Side-chain replacements in a minibinder against an SRPBCC family protein

The target was an SRPBCC family protein from Actinomycetes.

Target sequence: MMGVMTVTATGAATPELAWRRSYYLQRWTAWAPHLTGVDADTPTLAAGTRGRVEILRIATARFRILRVNPQARTWTWRVRVGPLNLLLDHGLDELPTGTRAWVRIRGPWLILALYRPLMWWALRRLVSATNLGTTLGTDKT

Starting binder: NILAALPPGDQAAVALFMPRLKADDKDYEEQSARLLPEAEAESEANGDTPAELKRRFRRKLYDADEPWFDEADRLYGEN

Computed backbone of the complex, before any changes:
Amino acid sequence: MMGVMTVTATGAATPELAWRRSYYLQRWTAWAPHLTGVDADTPTLAAGTRGRVEILRIATARFRILRVNPQARTWTWRVRVGPLNLLLDHGLDELPTGTRAWVRIRGPWLILALYRPLMWWALRRLVSATNLGTTLGTDKT
Amino acid sequence: NILAALPPGDQAAVALFMPRLKADDKDYEEQSARLLPEAEAESEANGDTPAELKRRFRRKLYDADEPWFDEADRLYGEN
Repeated sequence: MMGVMTVTATGAATPELAWRRSYYLQRWTAWAPHLTGVDADTPTLAAGTRGRVEILRIATARFRILRVNPQARTWTWRVRVGPLNLLLDHGLDELPTGTRAWVRIRGPWLILALYRPLMWWALRRLVSATNLGTTLGTDKT
Repeated sequence: NILAALPPGDQAAVALFMPRLKADDKDYEEQSARLLPEAEAESEANGDTPAELKRRFRRKLYDADEPWFDEADRLYGEN
């Protein structure tokens, strides 16, 4: 049974910082703690980019980036996790004091419900003003 | 134990979907084993550097998934 879920989080990071954390694929493991590896055919977020992410060191999801709009700070990707088909739309909105991150996820509703707290945690880190560790400072791909 | 480190709801989801995830990982490993020699043969014929071989192999792996993504886009209205 397919459903749609939206997750949001706000924080003090500027939209530019949060966008940079999204734009460089190797930085994903720094803010999305459930992602334990990223490999892709380009180092940056571009339409047509293909790759895989390792989840909790136990599963591999394969993906294709479908759309990227840097001016609107939005992007869309499709993710395959075994037989599961997820479509995710991401965006960042500027706030007076920081950034609101949002994601709209289409997929099997049971998986969406279980993924919600992990996604919220990831979005909170995405918009955090604090240093997220060495991967942000050492990612040169 | 990695399962014990997850929230309880996430533990249940992992247990429910683990057999499907393992089957998919096995299929991916078999595909990789089939495609690597093809990439190596092409790279040798082309005189590739090690970096060029890695990119050729990655492209072959991603190309193998294109039918699934094309079908998913067709069925669910994505370009």

All structures and effects described here were predicted by computer, and no binding was measured.

The first variant combined D25N, D65H, E66V and W68R, and computed binding fell sharply from that of the parent, the best design so far. The binder's Asp65 and Glu66 had formed salt bridges with target Arg62 and Arg80, and Arg50 and Arg64, respectively, while Trp68 had lain against target Arg78, Arg80 and Asn85. No reliable complex was predicted. Removing acids and adding a positive charge probably suited this arginine-rich face poorly.

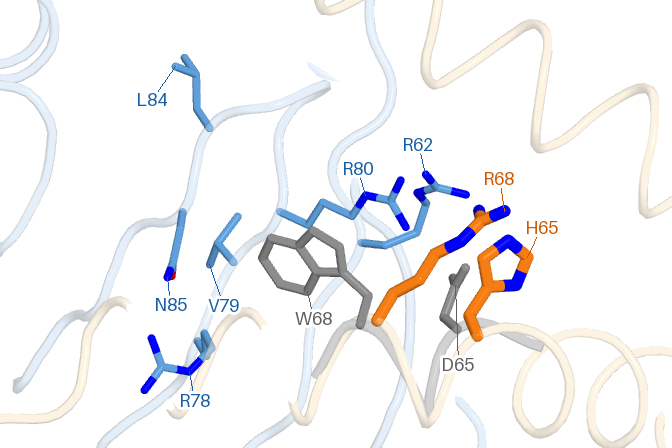
W68R and D65H, overlaid on the parent's pose near target Arg62, Arg78 and Arg80, with old side chains gray, new ones orange and target residues blue. These views use one predicted model apiece and draw its polar contacts as dashes; a bond that most other predictions lack is treated as absent in the text.

With A13M and W68N, computed binding stayed about level. Binder position 13 traded contact with target Leu114 for Leu110. Asn68 kept only target Arg80 among the tryptophan's partners, and the binder's Phe69 now touched that arginine too. The large ring at 68 thus appeared dispensable in this pairing. The parent was retained.

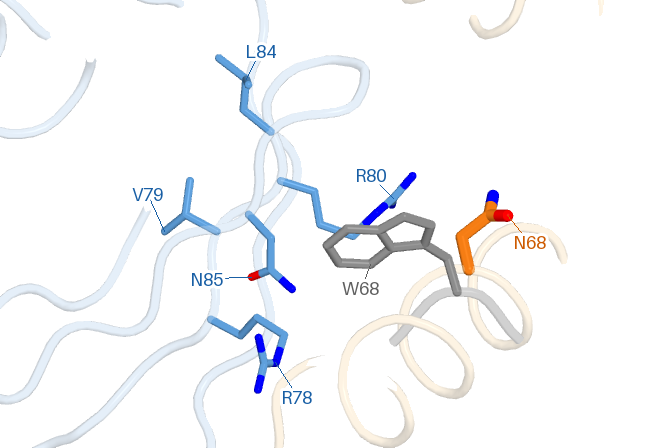
W68N beside target Arg78, Arg80 and Asn85.

D70N made no appreciable difference to computed binding and was not kept. The binder's salt bridge to target Arg64 became a hydrogen bond. A neutral amide may have sufficed because the parent's Glu66 and Asp73 also paired with that arginine.

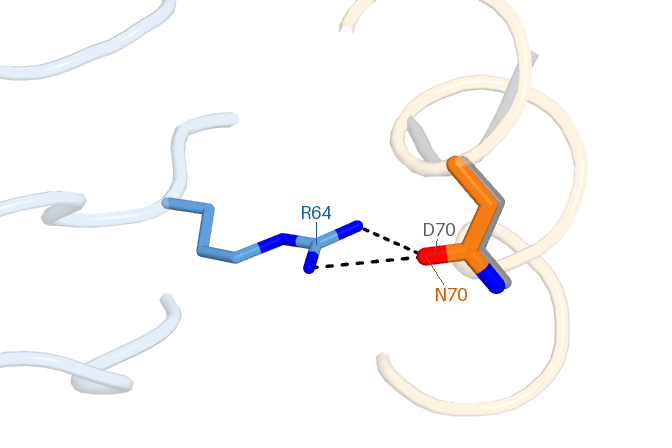
D70N beside target Arg64.

D73L lowered computed binding. The binder's Asp73 had bridged target Arg64 and Arg78, and with leucine there the binder could not be placed with confidence. Leucine offers neither charge nor side-chain hydrogen bonds, so this acid seemed to matter more than Asp70, although its replacement was also more drastic.

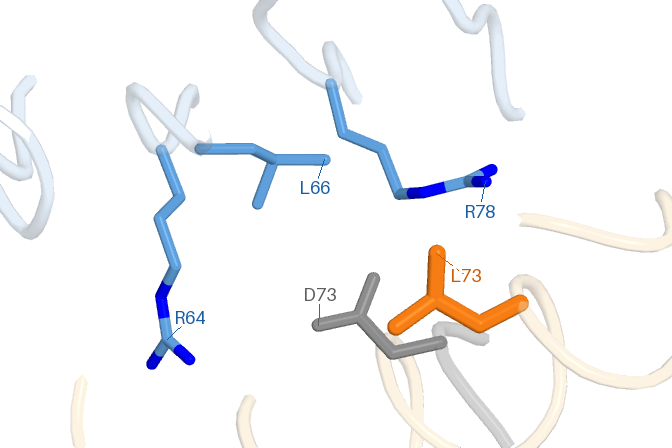
D73L among target Arg64, Leu66 and Arg78.

Under E66D and F69L, computed binding again went down, and the pose became uncertain. The binder's Glu66 had reached target Arg50 and Arg64, and Phe69 had rested on target Arg62, Phe63, Arg64 and Arg78. Aspartate keeps the charge but shortens the reach, while leucine lacks a flat face to lay against arginine. Either could have been responsible.

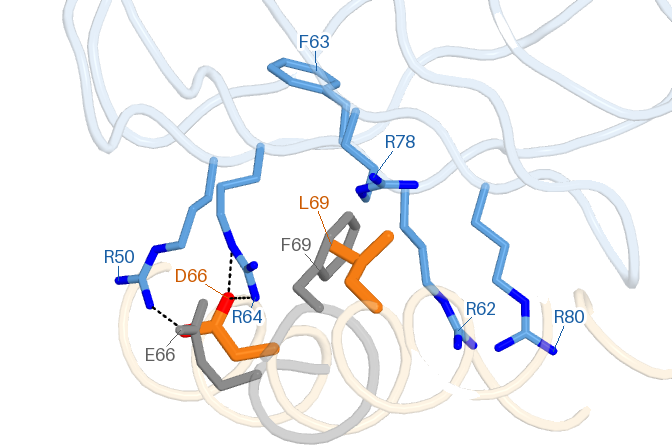
F69L and E66D near target Arg50, Arg62, Phe63, Arg64 and Arg78.

D25N on its own raised computed binding. The binder's aspartate had only grazed target Ile58, Ala59 and Thr60, whereas asparagine formed hydrogen bonds to the backbone of Ile58 and Thr60. An amide can donate hydrogen bonds as well as accept them, which probably suited this exposed backbone. The variant became the parent, and its gain suggested that the first variant had suffered from its other replacements.

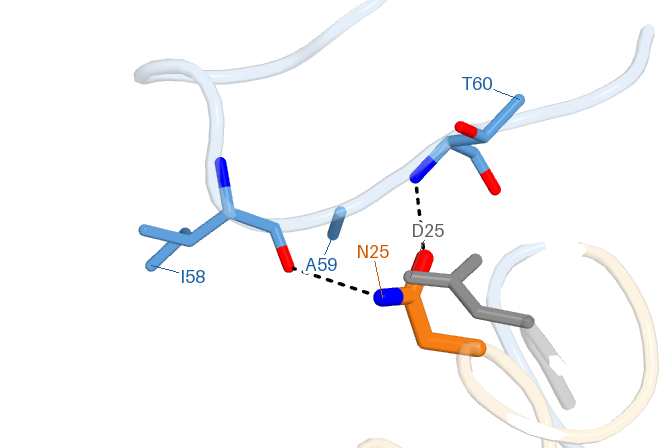
D25N beside target Ile58, Ala59 and Thr60.

F17W with R59G sent computed binding steeply down and left no dependable pose. The binder's Phe17 had contacted target Leu84, and Arg59 had just brushed target Arg50. Tryptophan may have been too bulky, or glycine may have loosened the second helix.

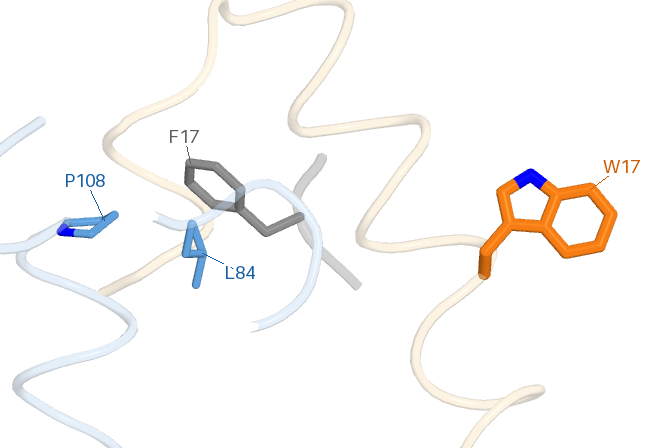
F17W, overlaid on the parent's pose near target Leu84 and Pro108.

When A13P and D24N were made together, computed binding rose greatly. The binder shifted on the target. Its Ala13 had scarcely reached target Leu110, but Pro13 sat against Leu114 and Pro117. Position 24 gave up salt bridges to target Arg62 and Arg80 and settled against Val81, Pro83 and Leu84. The binder's Ile2, Ala5 and Leu6 also gained contact with target Trp121. This broader nonpolar packing probably outweighed the lost charge pairs, though neither replacement could be credited alone. Both were carried forward.

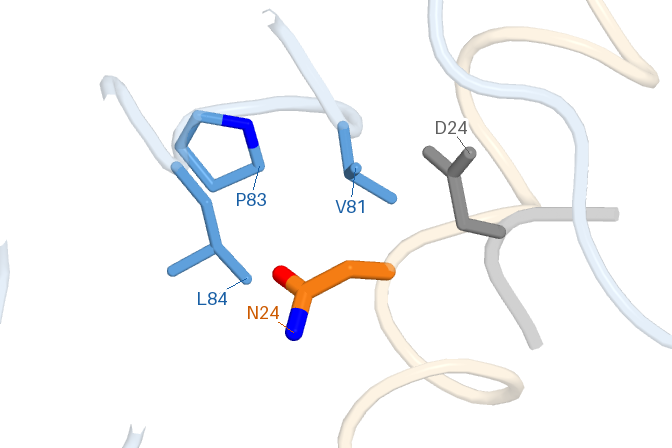
D24N near target Val81, Pro83 and Leu84, with the old binder overlaid on the new pose.

The combination of F17Y, F57L, E66M and Y76W caused a large drop in computed binding, with no trustworthy complex. In the parent, Phe17 lay among target Leu56, Leu114, Tyr115 and Leu118, a nonpolar setting where an added hydroxyl could be costly. Methionine at binder position 66 could not maintain the salt bridges to target Arg50 and Arg64. The binder's Phe57 and Tyr76 had made more limited contact, with target Arg52 and Asn85 respectively.

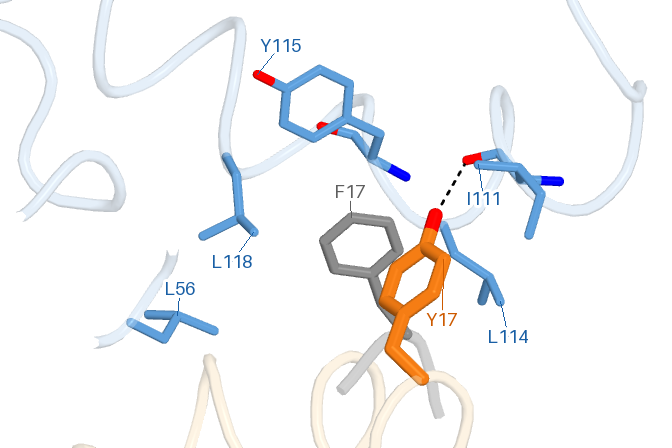
F17Y among target Leu56, Ile111, Leu114, Tyr115 and Leu118.

P50E and E71K also cut computed binding heavily. Neither binder position touched the target consistently, before or after, so local contacts did not explain the result. Elsewhere, the binder's Ile2 lost target Leu56, and Ala5 and Leu6 lost target Trp121, hinting at an indirect effect on its shape or placement.

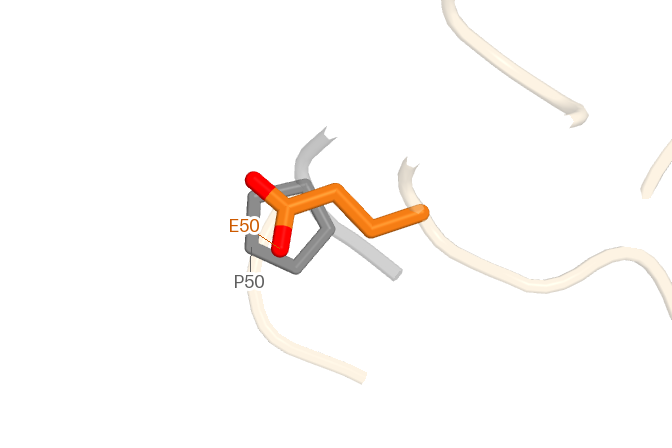
P50E, with no target residue close enough to be drawn.

Computed binding went up with Q31L, S43A, K54E and R55E, and this variant became the parent. Binder position 54, previously without a steady partner, formed a salt bridge to target Arg52, despite lying near the like-charged target Asp39. Leu31 lost the glutamine's hydrogen bond to target Arg62, while positions 43 and 55 stayed out of regular contact. A more negative binder plausibly complemented the target's arginines, but the individual contributions were not separated.

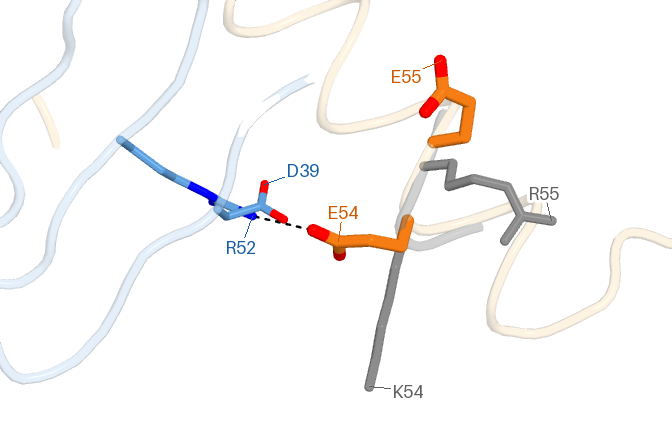
K54E and R55E near target Asp39 and Arg52.

After L61F and D65A, computed binding was much lower and the binder's position was unresolved. Its Leu61 had leaned on target Arg52, and Asp65 had paired with target Arg62 and Arg80. Alanine could not supply those salt bridges, echoing the earlier variant containing D65H, though crowding by phenylalanine was also possible.

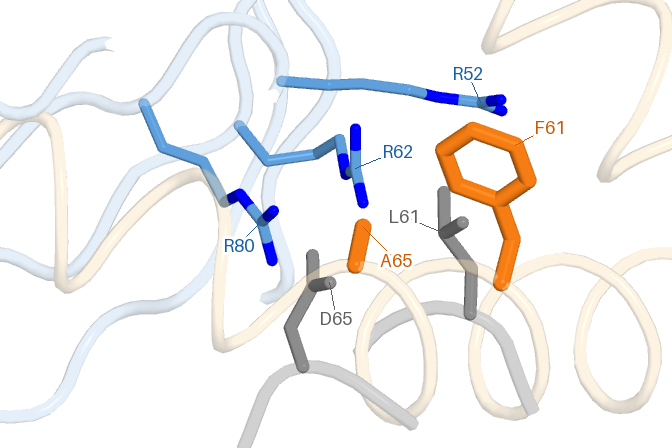
L61F and D65A, overlaid on the parent's pose near target Arg52, Arg62 and Arg80.

Pairing L6V with Y76W drove computed binding far down, again without a credible pose. The binder's Leu6 had packed against target Trp121, which the shorter valine might not reach. Its Tyr76 had only skimmed target Arg78, Asn85 and Leu87. Both variants containing Y76W fared badly, but neither tested it alone.

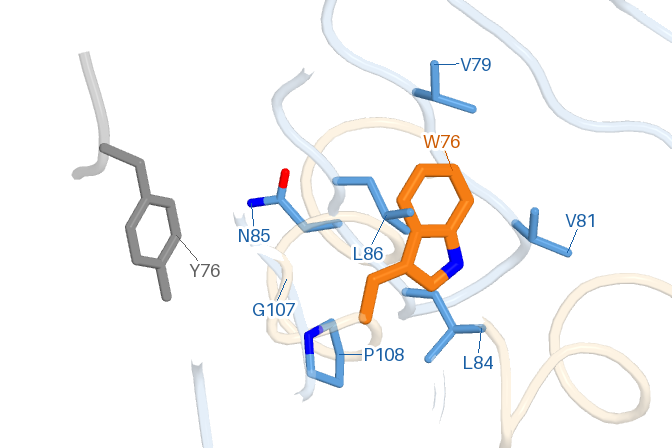
Y76W, overlaid on the parent's pose near target Val79, Leu84, Asn85 and Leu86.

I2F and L21E produced a steep decline in computed binding. The binder's Leu21 had nestled among target Ile55, Ile58, Ala59 and Val81, whereas glutamate, in a shifted pose, merely grazed Gly82 and Pro83. Phe2 lost the isoleucine's contacts with target Leu56 and Trp121. A charge was probably ill suited to the nonpolar site around position 21, however well acids served elsewhere.

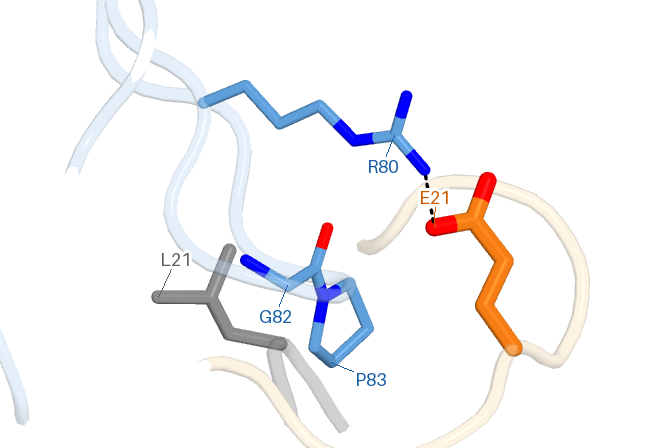
L21E near target Arg80, Gly82 and Pro83, with the old binder overlaid on the new pose.

For A5G, K22R, N25Q and R58Y, computed binding went down substantially. The binder's Gln25 preserved the hydrogen bond to the backbone of target Thr60, and Arg22, like the lysine, hardly touched target Ile58. However, Gly5 had little contact with target Trp121, and Tyr58 exchanged a salt bridge with target Asp39 for a hydrogen bond to Arg52. The binder's Asp27 also lost its salt bridges to target Arg62 and Arg80. These losses offered a likely explanation.

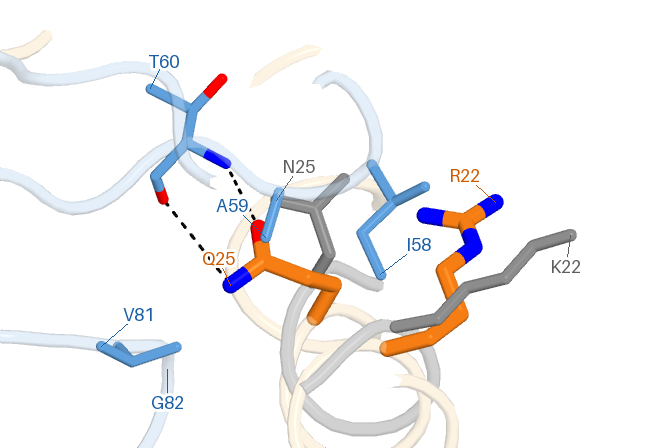
N25Q and K22R near target Ile58, Ala59 and Thr60.

A variant carrying I2Y, N24V, L61Q and F69G lost much of the parent's computed binding. Its Tyr2 kept target Leu56 but not Trp121, and Val24 lost target Val81 and a backbone hydrogen bond with Gly82. Gly69 retained almost none of the ring's packing against target Phe63, Arg64, Arg78 and Arg80. A new hydrogen bond from the binder's Gln61 to target Arg52 apparently could not compensate.

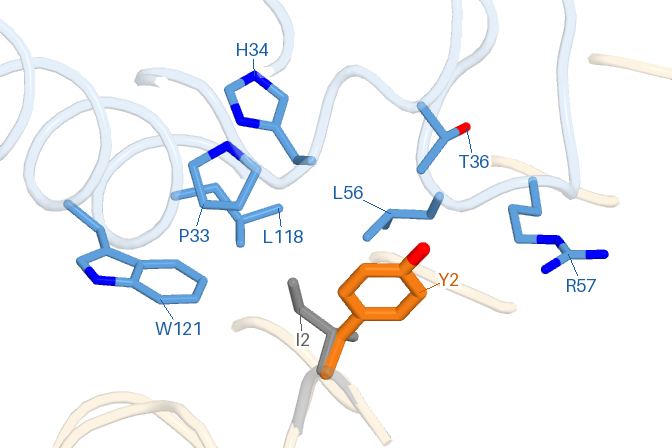
I2Y near target Pro33, His34, Leu56 and Trp121.

A5Y, N25R, F57W and E78Q reduced computed binding. The binder's Arg25 bonded to the backbone of target Arg57 instead of Thr60. Tyr5, despite its size, made less contact with target Trp121 than alanine had, and the binder's Leu6 lost that contact too. Trp57 had no steady partner, while Gln78 gained target Leu66 and Arg67. Poorer packing near the binder's N-terminus may have outweighed the gains, and the parent stood.

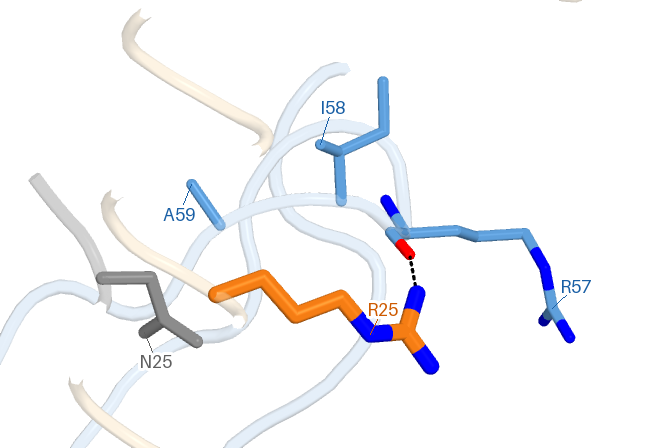
N25R near target Arg57, Ile58 and Ala59, with the old binder overlaid on the new pose.

The best design overall carried A13P, D24N, D25N, Q31L, S43A, K54E and R55E. Its computed binding was far above that of the start, and its interface was predicted with confidence.

Final binder: NILAALPPGDQAPVALFMPRLKANNKDYEELSARLLPEAEAEAEANGDTPAELEERFRRKLYDADEPWFDEADRLYGEN

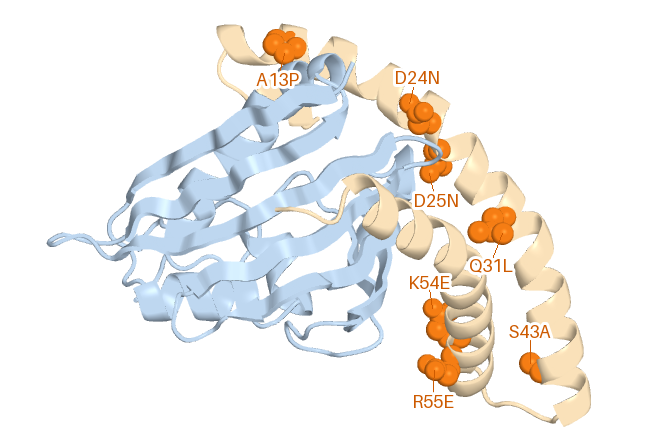
The final complex, with the target pale blue, the binder pale orange and side chains that differ from the start as orange spheres.

The predictions favored a binder with two kinds of surface. One was largely nonpolar: Ile2, Ala5 and Leu6 against target Trp121, Pro13 and Phe17 around target Leu114, and Leu21 against target Ile55, Ile58 and Val81. Beside it, neutral amides were preferred to the starting acids, with Asn24 on the target's Val81 to Leu84 stretch and Asn25 bonding to the backbone of target Thr60. The other surface was largely acidic: the binder's Asp27, Glu54, Asp63, Asp65, Glu66 and Asp73 paired with target arginines, Phe69 packed among them, and Arg58 and Tyr62 engaged target Asp39.

Binder position 70 tolerated asparagine, as did 68 alongside A13M. The predictions argued against removing the acids at 65, 66 or 73, shrinking Phe69, enlarging Ile2 or Phe17, or placing a charge at 21. Of these cautions, only the one at 73 rested on a replacement made alone.